The target is an SMI1/KNR4 family protein from Pseudomonadota, or possibly one domain of it, and the binder is an 88-residue helical minibinder. All structures here are computed, and every effect on binding comes from a calculated assessment of the interface rather than from an experiment.

Target sequence: MIIGNPLEIAIQLEYVIDYCSPSGFFNFVINDKLIPGKGVDTDLFVVIASLKESVNWYLQNEPKDIGDIKLESMDFSEGAPDNIIFLDCCELSDHGCVFWLGFDGDEERLFYSTDYEKTIQEQRYPKGTIANLINSLPNSFDLKINRINDDITNTEIIS

Starting binder: MKRKKKKKKKFRKLKRDMLKVFSIVLFLLEKGKIDKEDAKQLLSEAFQAFNKVFEIFAEDDEEEKKEAKRAPQEMKSLFNEAIDYIDN

Structure prediction before any mutation:
Amino acid sequence: MIIGNPLEIAIQLEYVIDYCSPSGFFNFVINDKLIPGKGVDTDLFVVIASLKESVNWYLQNEPKDIGDIKLESMDFSEGAPDNIIFLDCCELSDHGCVFWLGFDGDEERLFYSTDYEKTIQEQRYPKGTIANLINSLPNSFDLKINRINDDITNTEIIS
Amino acid sequence: MKRKKKKKKKFRKLKRDMLKVFSIVLFLLEKGKIDKEDAKQLLSEAFQAFNKVFEIFAEDDEEEKKEAKRAPQEMKSLFNEAIDYIDN
């Protein structure tokens, strides 16, 4: 399924059968690309819980506005620059995909890499876009694993 | 420089590992393999162990102060949410 607006930013979320955890595919949809775009399942409980906590951290710590500082003048080599919040996507980083969020007035500046931080890209959205997208994800605790038979299970959202 | 990156990755991996333990414990509870009290005990023991390991990692460098504050707060929030889920 697609959550959010694929013409801006969205998340592709697909549940797959797993034996001991609520697994599936998790991809951001940015500029018509799936990120990471890999066909490898991940623990959706972990990724969703970690992303939602990243947003909670951002909201609670109210990072200062970074303005229109140029991406090429920013240094990500020693972690997130000041007032830029790391969006911890857990297993997505194993595929080289890393995300950060900054604030410029009525806009959000999404910084991301798909190549293990060798290059950083930026996309701008209206304020609240990323937080609302992540908050619209299913709650990790509502992910249930239903057994169809001894060899087949599926993940589904309850309530 | 390289050591600082490795330590930051360790903090994130520690949180990820705790969340994986939580996912498994909640799965066992859902399947009836453990009861609510066993699940809460397992979550509490995991949370305490990961916090202790995190404190050891955090003592080595003042530059890690941001991650030293963020990760414990996130882990505590997630732990409290998991306990509330089990009780409700």
């Amino acid at each position: 399924m697609i959550i959010g607006n694929p013409l801006e930013i969205a998340i592709q979320l697909e549940y797959v059968i797993d034996y001991c955890s609520p697994s599936g595919f998790f991809n951001f949809v940015i500029n018509d690309k799936l990120i990471p775009g890999k066909g490898v399942d991940t623990d959706l409980f972990v990724v969703i819980a970690s992303l939602k906590e990243s947003v909670n951290w951002y909201l609670q710590n109210e990072p200062k506005d970074i303005g229109d500082i140029k991406l090429e003048s920013m240094d990500f080599s020693e972690g997130a620059p000041d007032n830029i919040i790391f969006l911890d996507c857990c297993e997505l980083s194993d595929h080289g995909c890393v995300f950060w969020l900054g604030f410029d007035g009525d806009e959000e500046r999404l910084f991301y890499s798909t190549d293990y931080e060798k290059t950083i890209q930026e996309q701008r959205y209206p304020k609240g876009t990323i937080a609302n997208l992540i908050n619209s994800l299913p709650n990790s605790f509502d992910l249930k694993i239903n057994r169809i038979n001894d060899d087949i299970t599926n993940t589904e959202i309850i309530s | 420089m390289k050591r600082k990156k490795k330590k930051k990755k360790k903090f994130r991996k520690l949180k990820r590992d705790m969340l994986k333990v939580f996912s498994i414990v909640l799965f066992l509870l859902e399947k009836g393999k453990i009861d609510k009290e066993d699940a809460k005990q397992l979550l509490s023991e995991a949370f305490q162990a990961f916090n202790k390991v995190f404190e050891i990692f955090a003592e080595d460098d003042e530059e890690e102060k941001k991650e030293a504050k963020r990760a414990p707060q996130e882990m505590k929030s997630l732990f409290n949410e998991a306990i509330d889920y089990i009780d409700n």

The site spans a target helix bearing F45, V46, A49, S50, E53, S54 and W57, along with nearby F141 and loops around C20, E78 and F86. The binder faces it with helices 1 and 3. Each variant is built on, and compared with, the best design so far, called the incumbent. Mutations always refer to the binder.

## Variant 1: F22L, S23L, Q73D, A82M

In helix 1, F22 and S23 lie against target F45, and S23 hydrogen-bonds to target D43. In helix 3, Q73 grazes target W57 and A82 meets target F141. With all four mutated, the modelled interface deteriorates sharply. No reliable binding pose emerges, so new contacts cannot be described. Crowding by the larger side chains at 23 and 82 is one possible cause.

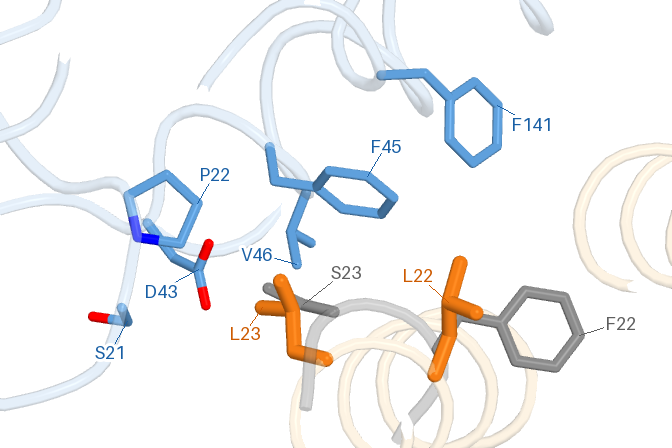
S23L and F22L near target D43, F45 and F141, with old side chains gray, new ones orange and target residues blue. The close-ups each come from a single predicted structure, whose polar contacts are dashed; a bond that most other predictions lack is treated as absent in the text.

## Variant 2: K5G, R12N, E74Q, Y85F

Binder K5 brushes target S77, R12 rests on target F86, and E74 contacts target E53. Y85, in helix 3, touches target F141 and hydrogen-bonds to target K144. The result is a large predicted loss. G5 has no stable contact, N12 scarcely reaches F86, and F85 lacks the hydroxyl for the K144 bond, although Q74 adds contact with target W57. Several losses probably accumulate.

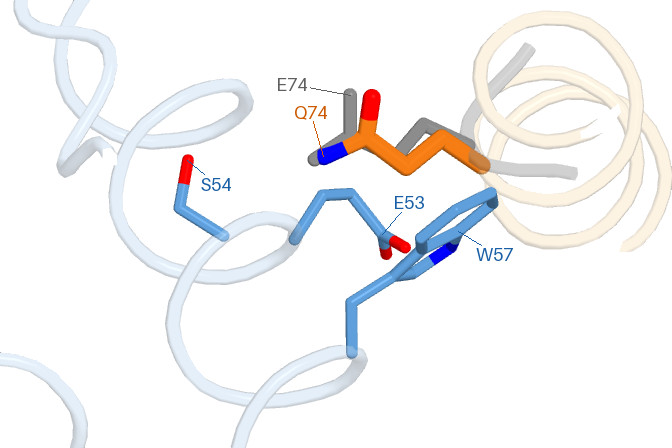
E74Q beside target E53, S54 and W57.

## Variant 3: R70V

From helix 3, R70 lies against target W57 and hydrogen-bonds to target S54 and the backbone of target F86. Predicted affinity decreases with valine. V70 still touches W57 but is short and has no side-chain donor, so the missing hydrogen bonds are the likely cost.

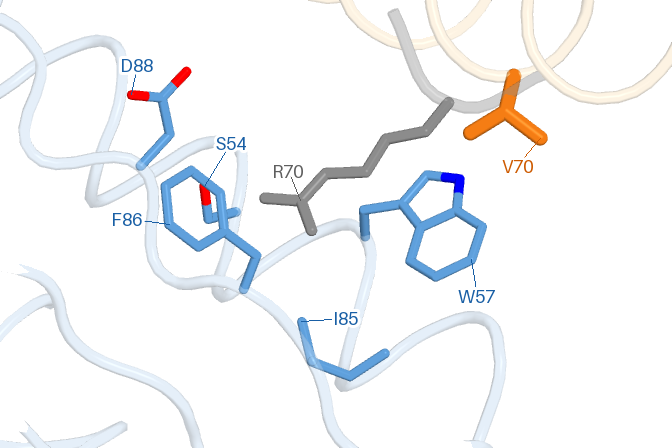
R70V with target S54, W57 and F86.

## Variant 4: R16K

R16, in helix 1, contacts target C90 and E91, donates a hydrogen bond to the C90 backbone and forms a salt bridge with target D94. Predicted binding is reduced. K16 keeps only the contact with C90. Positive charge alone appears insufficient, perhaps because lysine lacks arginine's broad, flat end.

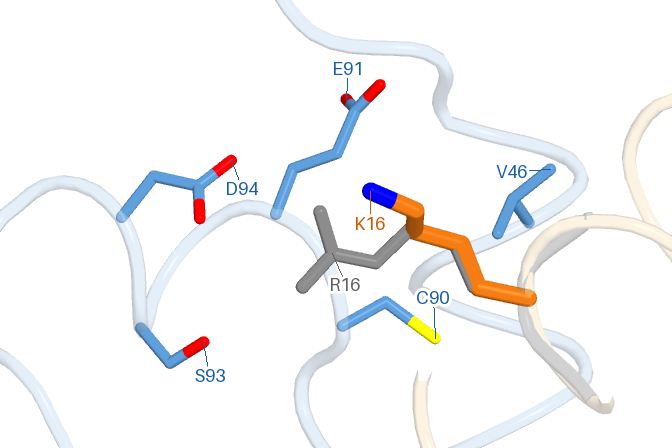
R16K with target C90, E91 and D94.

## Variant 5: K20E

K20, one helical turn further on, makes marginal contact with target V46 and E91. Reversing its charge lowers predicted affinity. E20 settles against V46 but brings its carboxylate near that of E91, and repulsion probably outweighs the added packing.

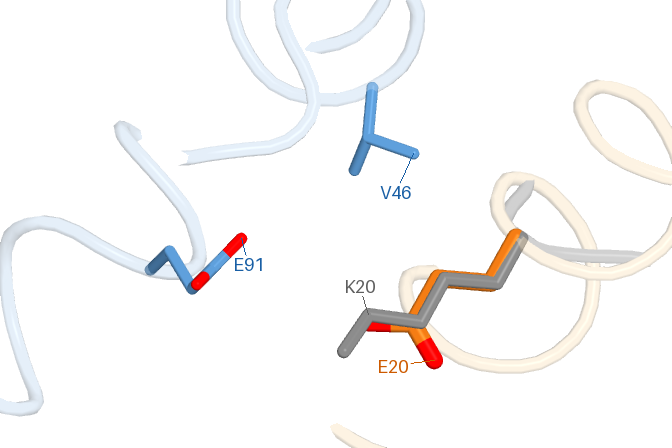
K20E near target V46 and E91.

## Variant 6: K8R

K8, early in helix 1, skims target E78 and G79. Predicted binding is improved, and K8R enters the incumbent. R8 lies against G79, where the absence of a side chain may let the flat guanidinium group approach the loop closely.

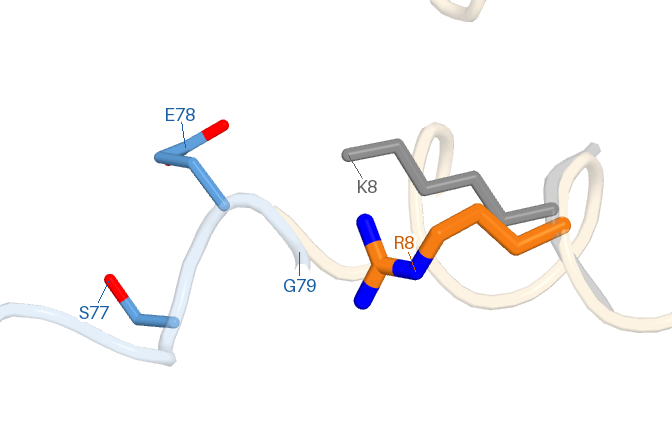
K8R beside target S77, E78 and G79.

## Variant 7: K4R, E74Q

Binder K4 only just reaches target E78, while E74 lies against target E53. Predicted affinity falls steeply. R4 gains a salt bridge to E78 and Q74 a hydrogen bond to E53, but the bonds from binder R70 to target S54 and from binder S77 to E53 disappear. The new interactions may come at the expense of better ones along helix 3.

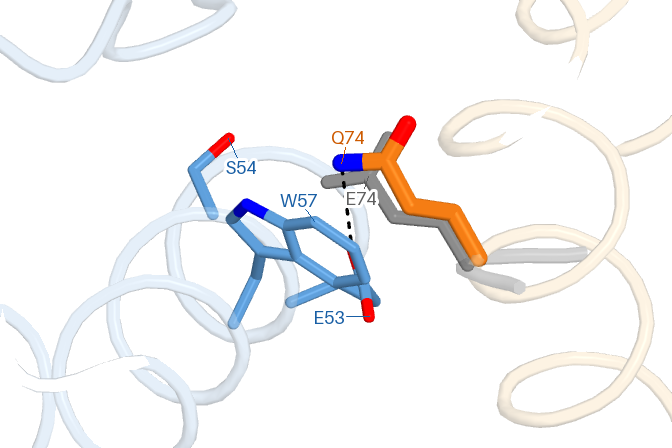
E74Q with target E53, S54 and W57.

## Variant 8: R70Q, E74R

Both mutations are in helix 3, where R70 bonds to target S54 and F86 and E74 contacts target E53. The modelled interface deteriorates. R74 forms a salt bridge with E53 and touches target W57, but Q70 retains only its W57 contact. Binder S77 also loses its bond to E53, and binder K66 its salt bridge to target D82. Charge pairing with E53 seemingly cannot offset these losses.

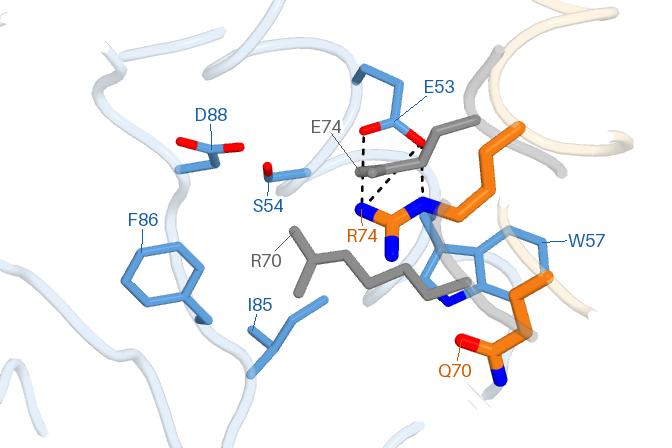
R70Q and E74R with target E53, S54, W57 and F86.

## Variant 9: R12F, Q73N, E74N, E81Q

Binder R12 contacts target F86, Q73 grazes target W57, E74 meets target E53, and E81 touches target F141 while lying near the like-charged E53. Predicted affinity is much lower. F12 and Q81 keep their aromatic partners, N73 loses contact, and N74 trades E53 for W57. Binder R70 again loses its bond to target S54, which may contribute, but no single mutation can be blamed.

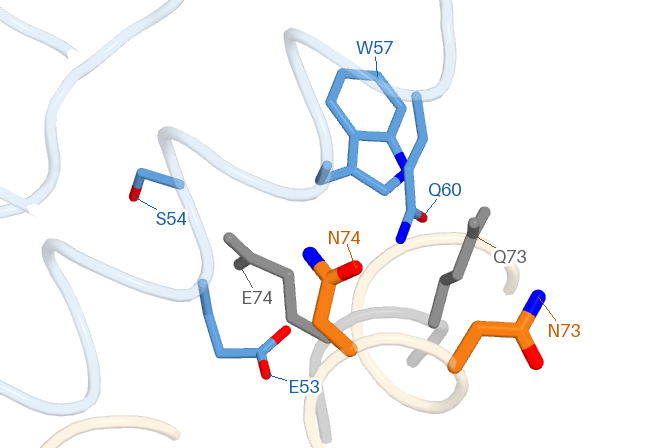
E74N and Q73N near target E53, S54 and W57.

## Variant 10: R8W, K15N, E30N, R70L

In helix 1, R8 touches target G79, K15 bonds to target S50 and D88, and E30 pairs with target K144. R70 links helix 3 to target S54, W57 and F86. Predicted binding is essentially unchanged, and the incumbent stays. W8, N15 and L70 make no lasting contacts, while N30 meets target F141. The binder shifts, gaining interactions from its K20 to target E91 and its S23 to target D43. This different pose may compensate, so the result does not show that the old side chains are dispensable in the original one.

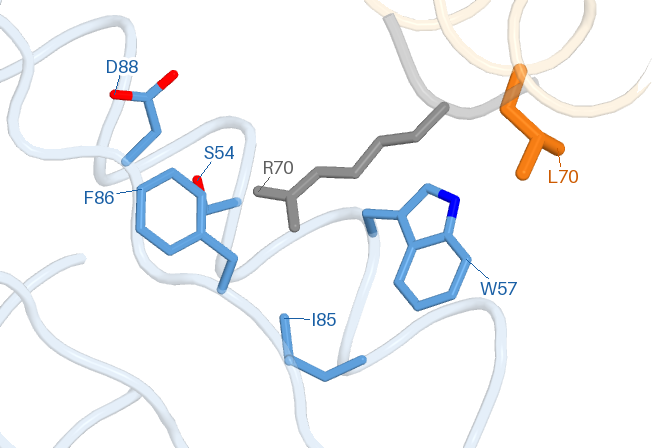
R70L near target S54, W57 and F86.

## Variant 11: R16W, Q73M

Binder R16 engages target C90 and D94, and Q73 lightly touches target W57. A large predicted loss follows. W16 contacts C90 and hydrogen-bonds to target D88, M73 rests against W57, and binder K66 loses its salt bridge to target D82. Tryptophan may be too bulky here, though the contacts do not explain so large an effect.

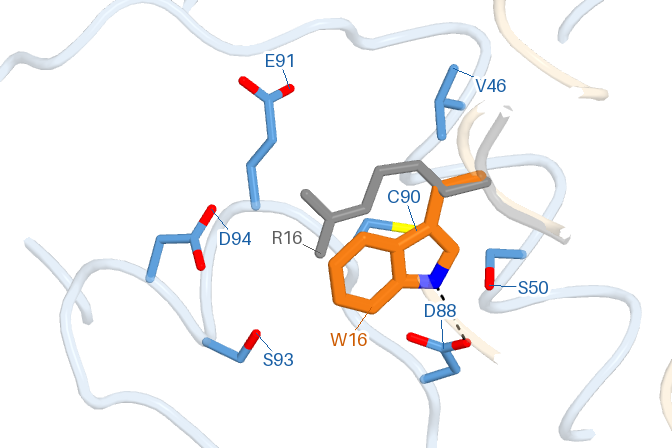
R16W with target D88, C90 and D94.

## Variant 12: R70Q

This variant changes only R70, the partner of target S54, W57 and F86. Predicted affinity decreases. Q70 preserves the W57 contact and the hydrogen bond to the F86 backbone, but not the bond to S54. Together with R70V, this suggests that spanning the site takes arginine's length and multiple donors.

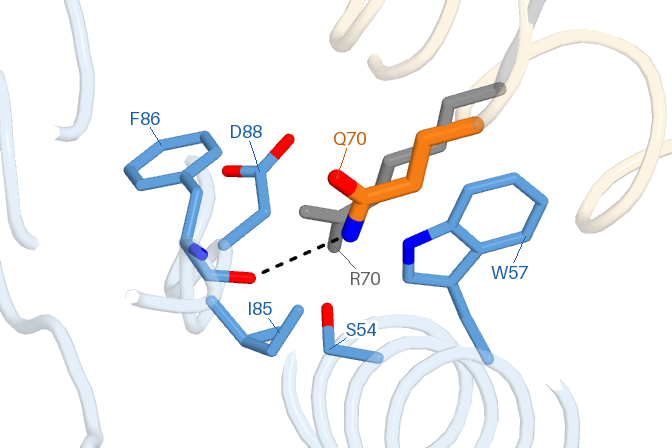
R70Q with target S54, W57 and F86.

## Variant 13: K2S, E30D, S77N, E81N

Binder K2, in the N-terminal loop, has no persistent contact, and E30 pairs with target K144. In helix 3, S77 hydrogen-bonds to target E53, and E81 lies near both E53 and target F141. The modelled interface improves, and all four mutations are carried forward. S2 hydrogen-bonds to target E78, while D30 touches K144 without the salt bridge. N77 both bonds to and packs against E53, and N81 keeps F141 while removing a negative charge. A better match to E53 is plausible, but is not tested separately.

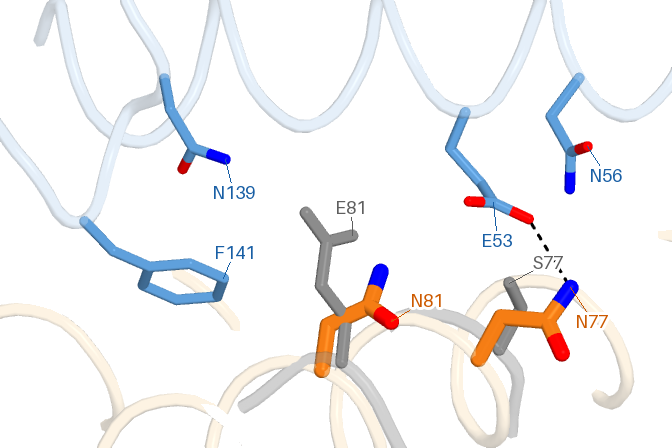
E81N and S77N near target E53, N139 and F141.

## Variant 14: K5H, K20N, S23L, R70N

Here binder K5 pairs with target E117, K20 brushes target D43 and V46, S23 touches target F45, and R70 bonds to target S54 and F86. Predicted binding is greatly reduced, and the model finds no dependable pose. Variant 1 shares both S23L and this behavior, suggesting limited room beside F45, although replacing R70 may also contribute.

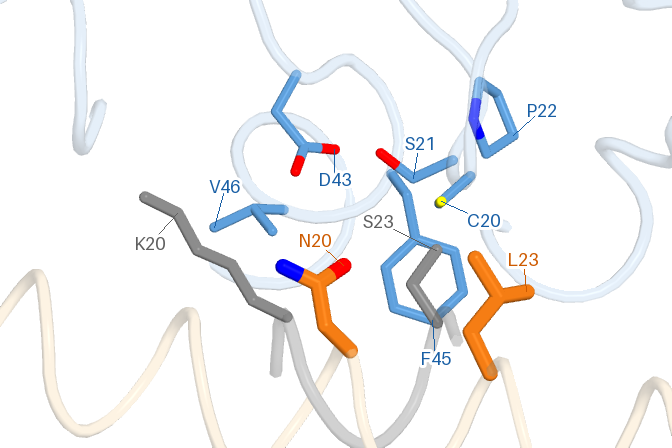
S23L and K20N near target D43, F45 and V46.

## Variant 15: S2T, F27I

Binder S2 hydrogen-bonds to target E78, and F27, in helix 1, contacts target C20 and I145. Predicted affinity holds about level, and neither mutation is kept. T2 merely grazes E78, and I27 retains I145 but not C20. The lost contacts may contribute little in this background.

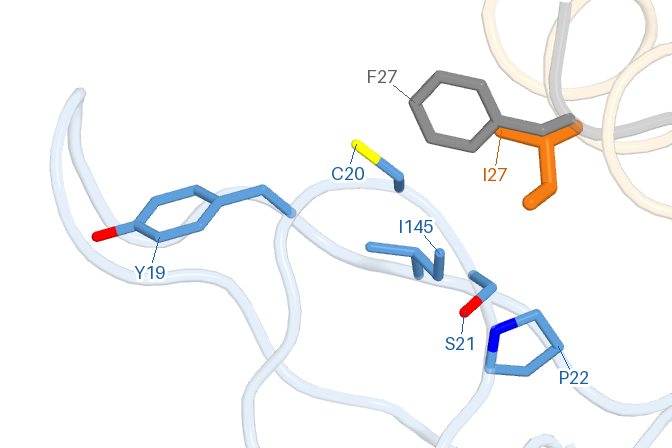
F27I near target C20 and I145.

## Variant 16: R16F, F79W

Binder R16 bonds to target C90 and D94, whereas F79, in helix 3, has no regular target contact. The pair gives a predicted gain and joins the incumbent. F16 lies against target V46, C90 and E91, while W79 remains out of contact. Binder K20 and S23 now bond to target D43, and binder L19 reaches target F45. A phenyl ring may fit this patch better than lysine or tryptophan, making up for arginine's polar bonds, but an indirect effect of W79 cannot be excluded.

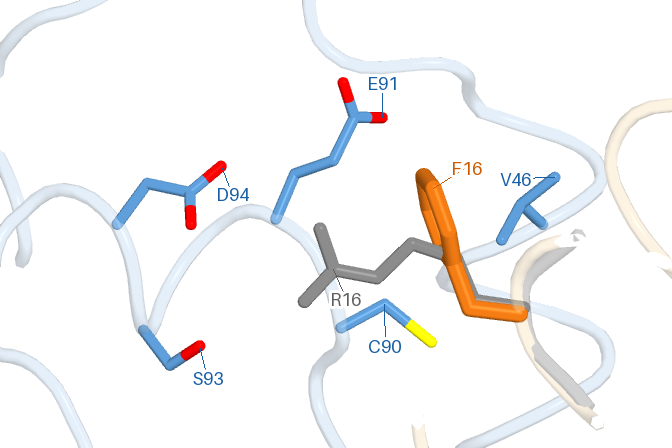
R16F with target V46, C90, E91 and D94.

## Variant 17: Q73M, E74D

Binder Q73 now rests on target W57, and E74 contacts target E53 despite their like charges. Predicted affinity is lower. M73 loses W57, while D74 stays against E53. The variant thus gives up a contact without relieving the charge conflict, which probably accounts for the decline.

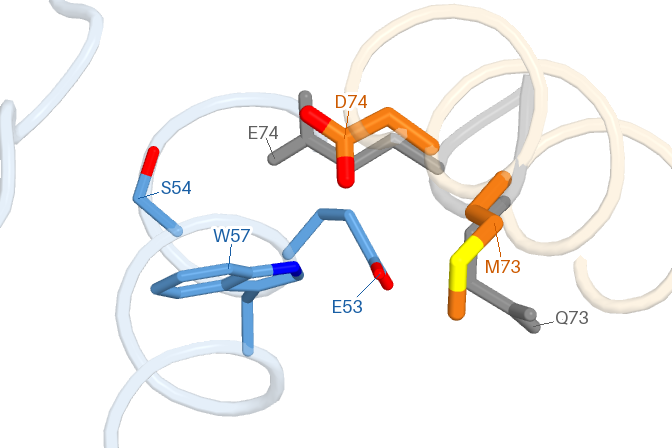
E74D and Q73M near target E53, S54 and W57.

## Variant 18: F22M, F27Y

In helix 1, F22 contacts target F45, and F27 covers target D18 through S21 as well as F141. The modelled interface deteriorates markedly. M22 touches F45 and F141. Y27 hydrogen-bonds to the backbone of target Y19 and reaches target I145, but leaves D18, S21 and F141, and binder L19 loses F45. Disturbed packing around the target's aromatic rings is a likely cause, though the two mutations are not separated.

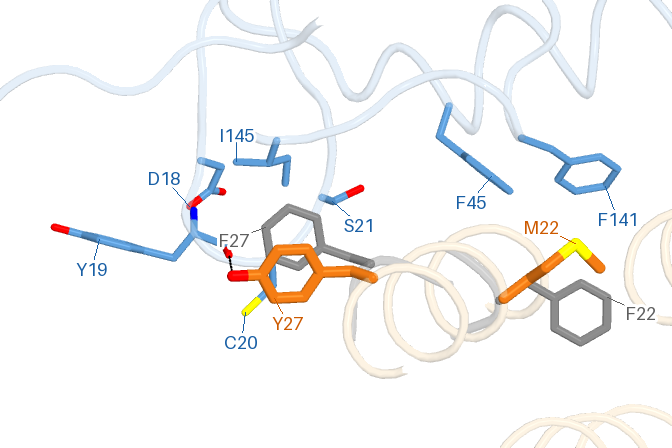
F27Y and F22M near target Y19, C20, F45 and F141.

## Final design and target preferences

The best design is variant 16, which carries K2S, K8R, R16F, E30D, S77N, F79W and E81N. Its interface is modelled with confidence, and its predicted affinity is much higher than that of the starting binder.

Final binder: MSRKKKKRKKFRKLKFDMLKVFSIVLFLLDKGKIDKEDAKQLLSEAFQAFNKVFEIFAEDDEEEKKEAKRAPQEMKNLWNNAIDYIDN

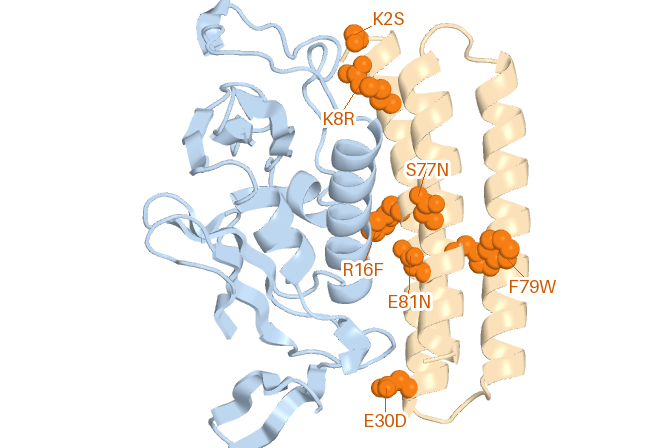
The final complex, with the target pale blue, the binder pale orange and side chains that differ from the start as orange spheres.

The predictions favor a hydrophobic face on helix 1, with binder F16, L19, F22, L26 and F27 covering target V46, F45, C90, F141 and the loop around C20. Position 16 does well with phenylalanine, in combination with F79W, and less well with lysine than with arginine. Both variants placing leucine at 23 lose their pose, which argues for the small serine that bonds to target D43.

Around this face, the predictions favor basic or neutral donors toward the target's acidic residues. Single mutations support arginine at 8, beside target E78 and G79, and lysine over glutamate at 20. Binder K5 and K15 pair with target E117 and D88, though neither is tested alone.

On helix 3, the clearest preference is for arginine at 70, reaching target S54, W57 and the F86 backbone. Binder L78 covers target A49, Y85 meets target F141, and asparagines at 77 and 81 are favored as part of a group of mutations. Despite its like-charged neighbor, target E53, binder E74 is best retained on present evidence, since every variant replacing it has lower predicted affinity, always alongside other mutations. Overall, the predictions argue against shortening position 70, enlarging 23, making 20 acidic, or adding a polar bond at the cost of established contacts.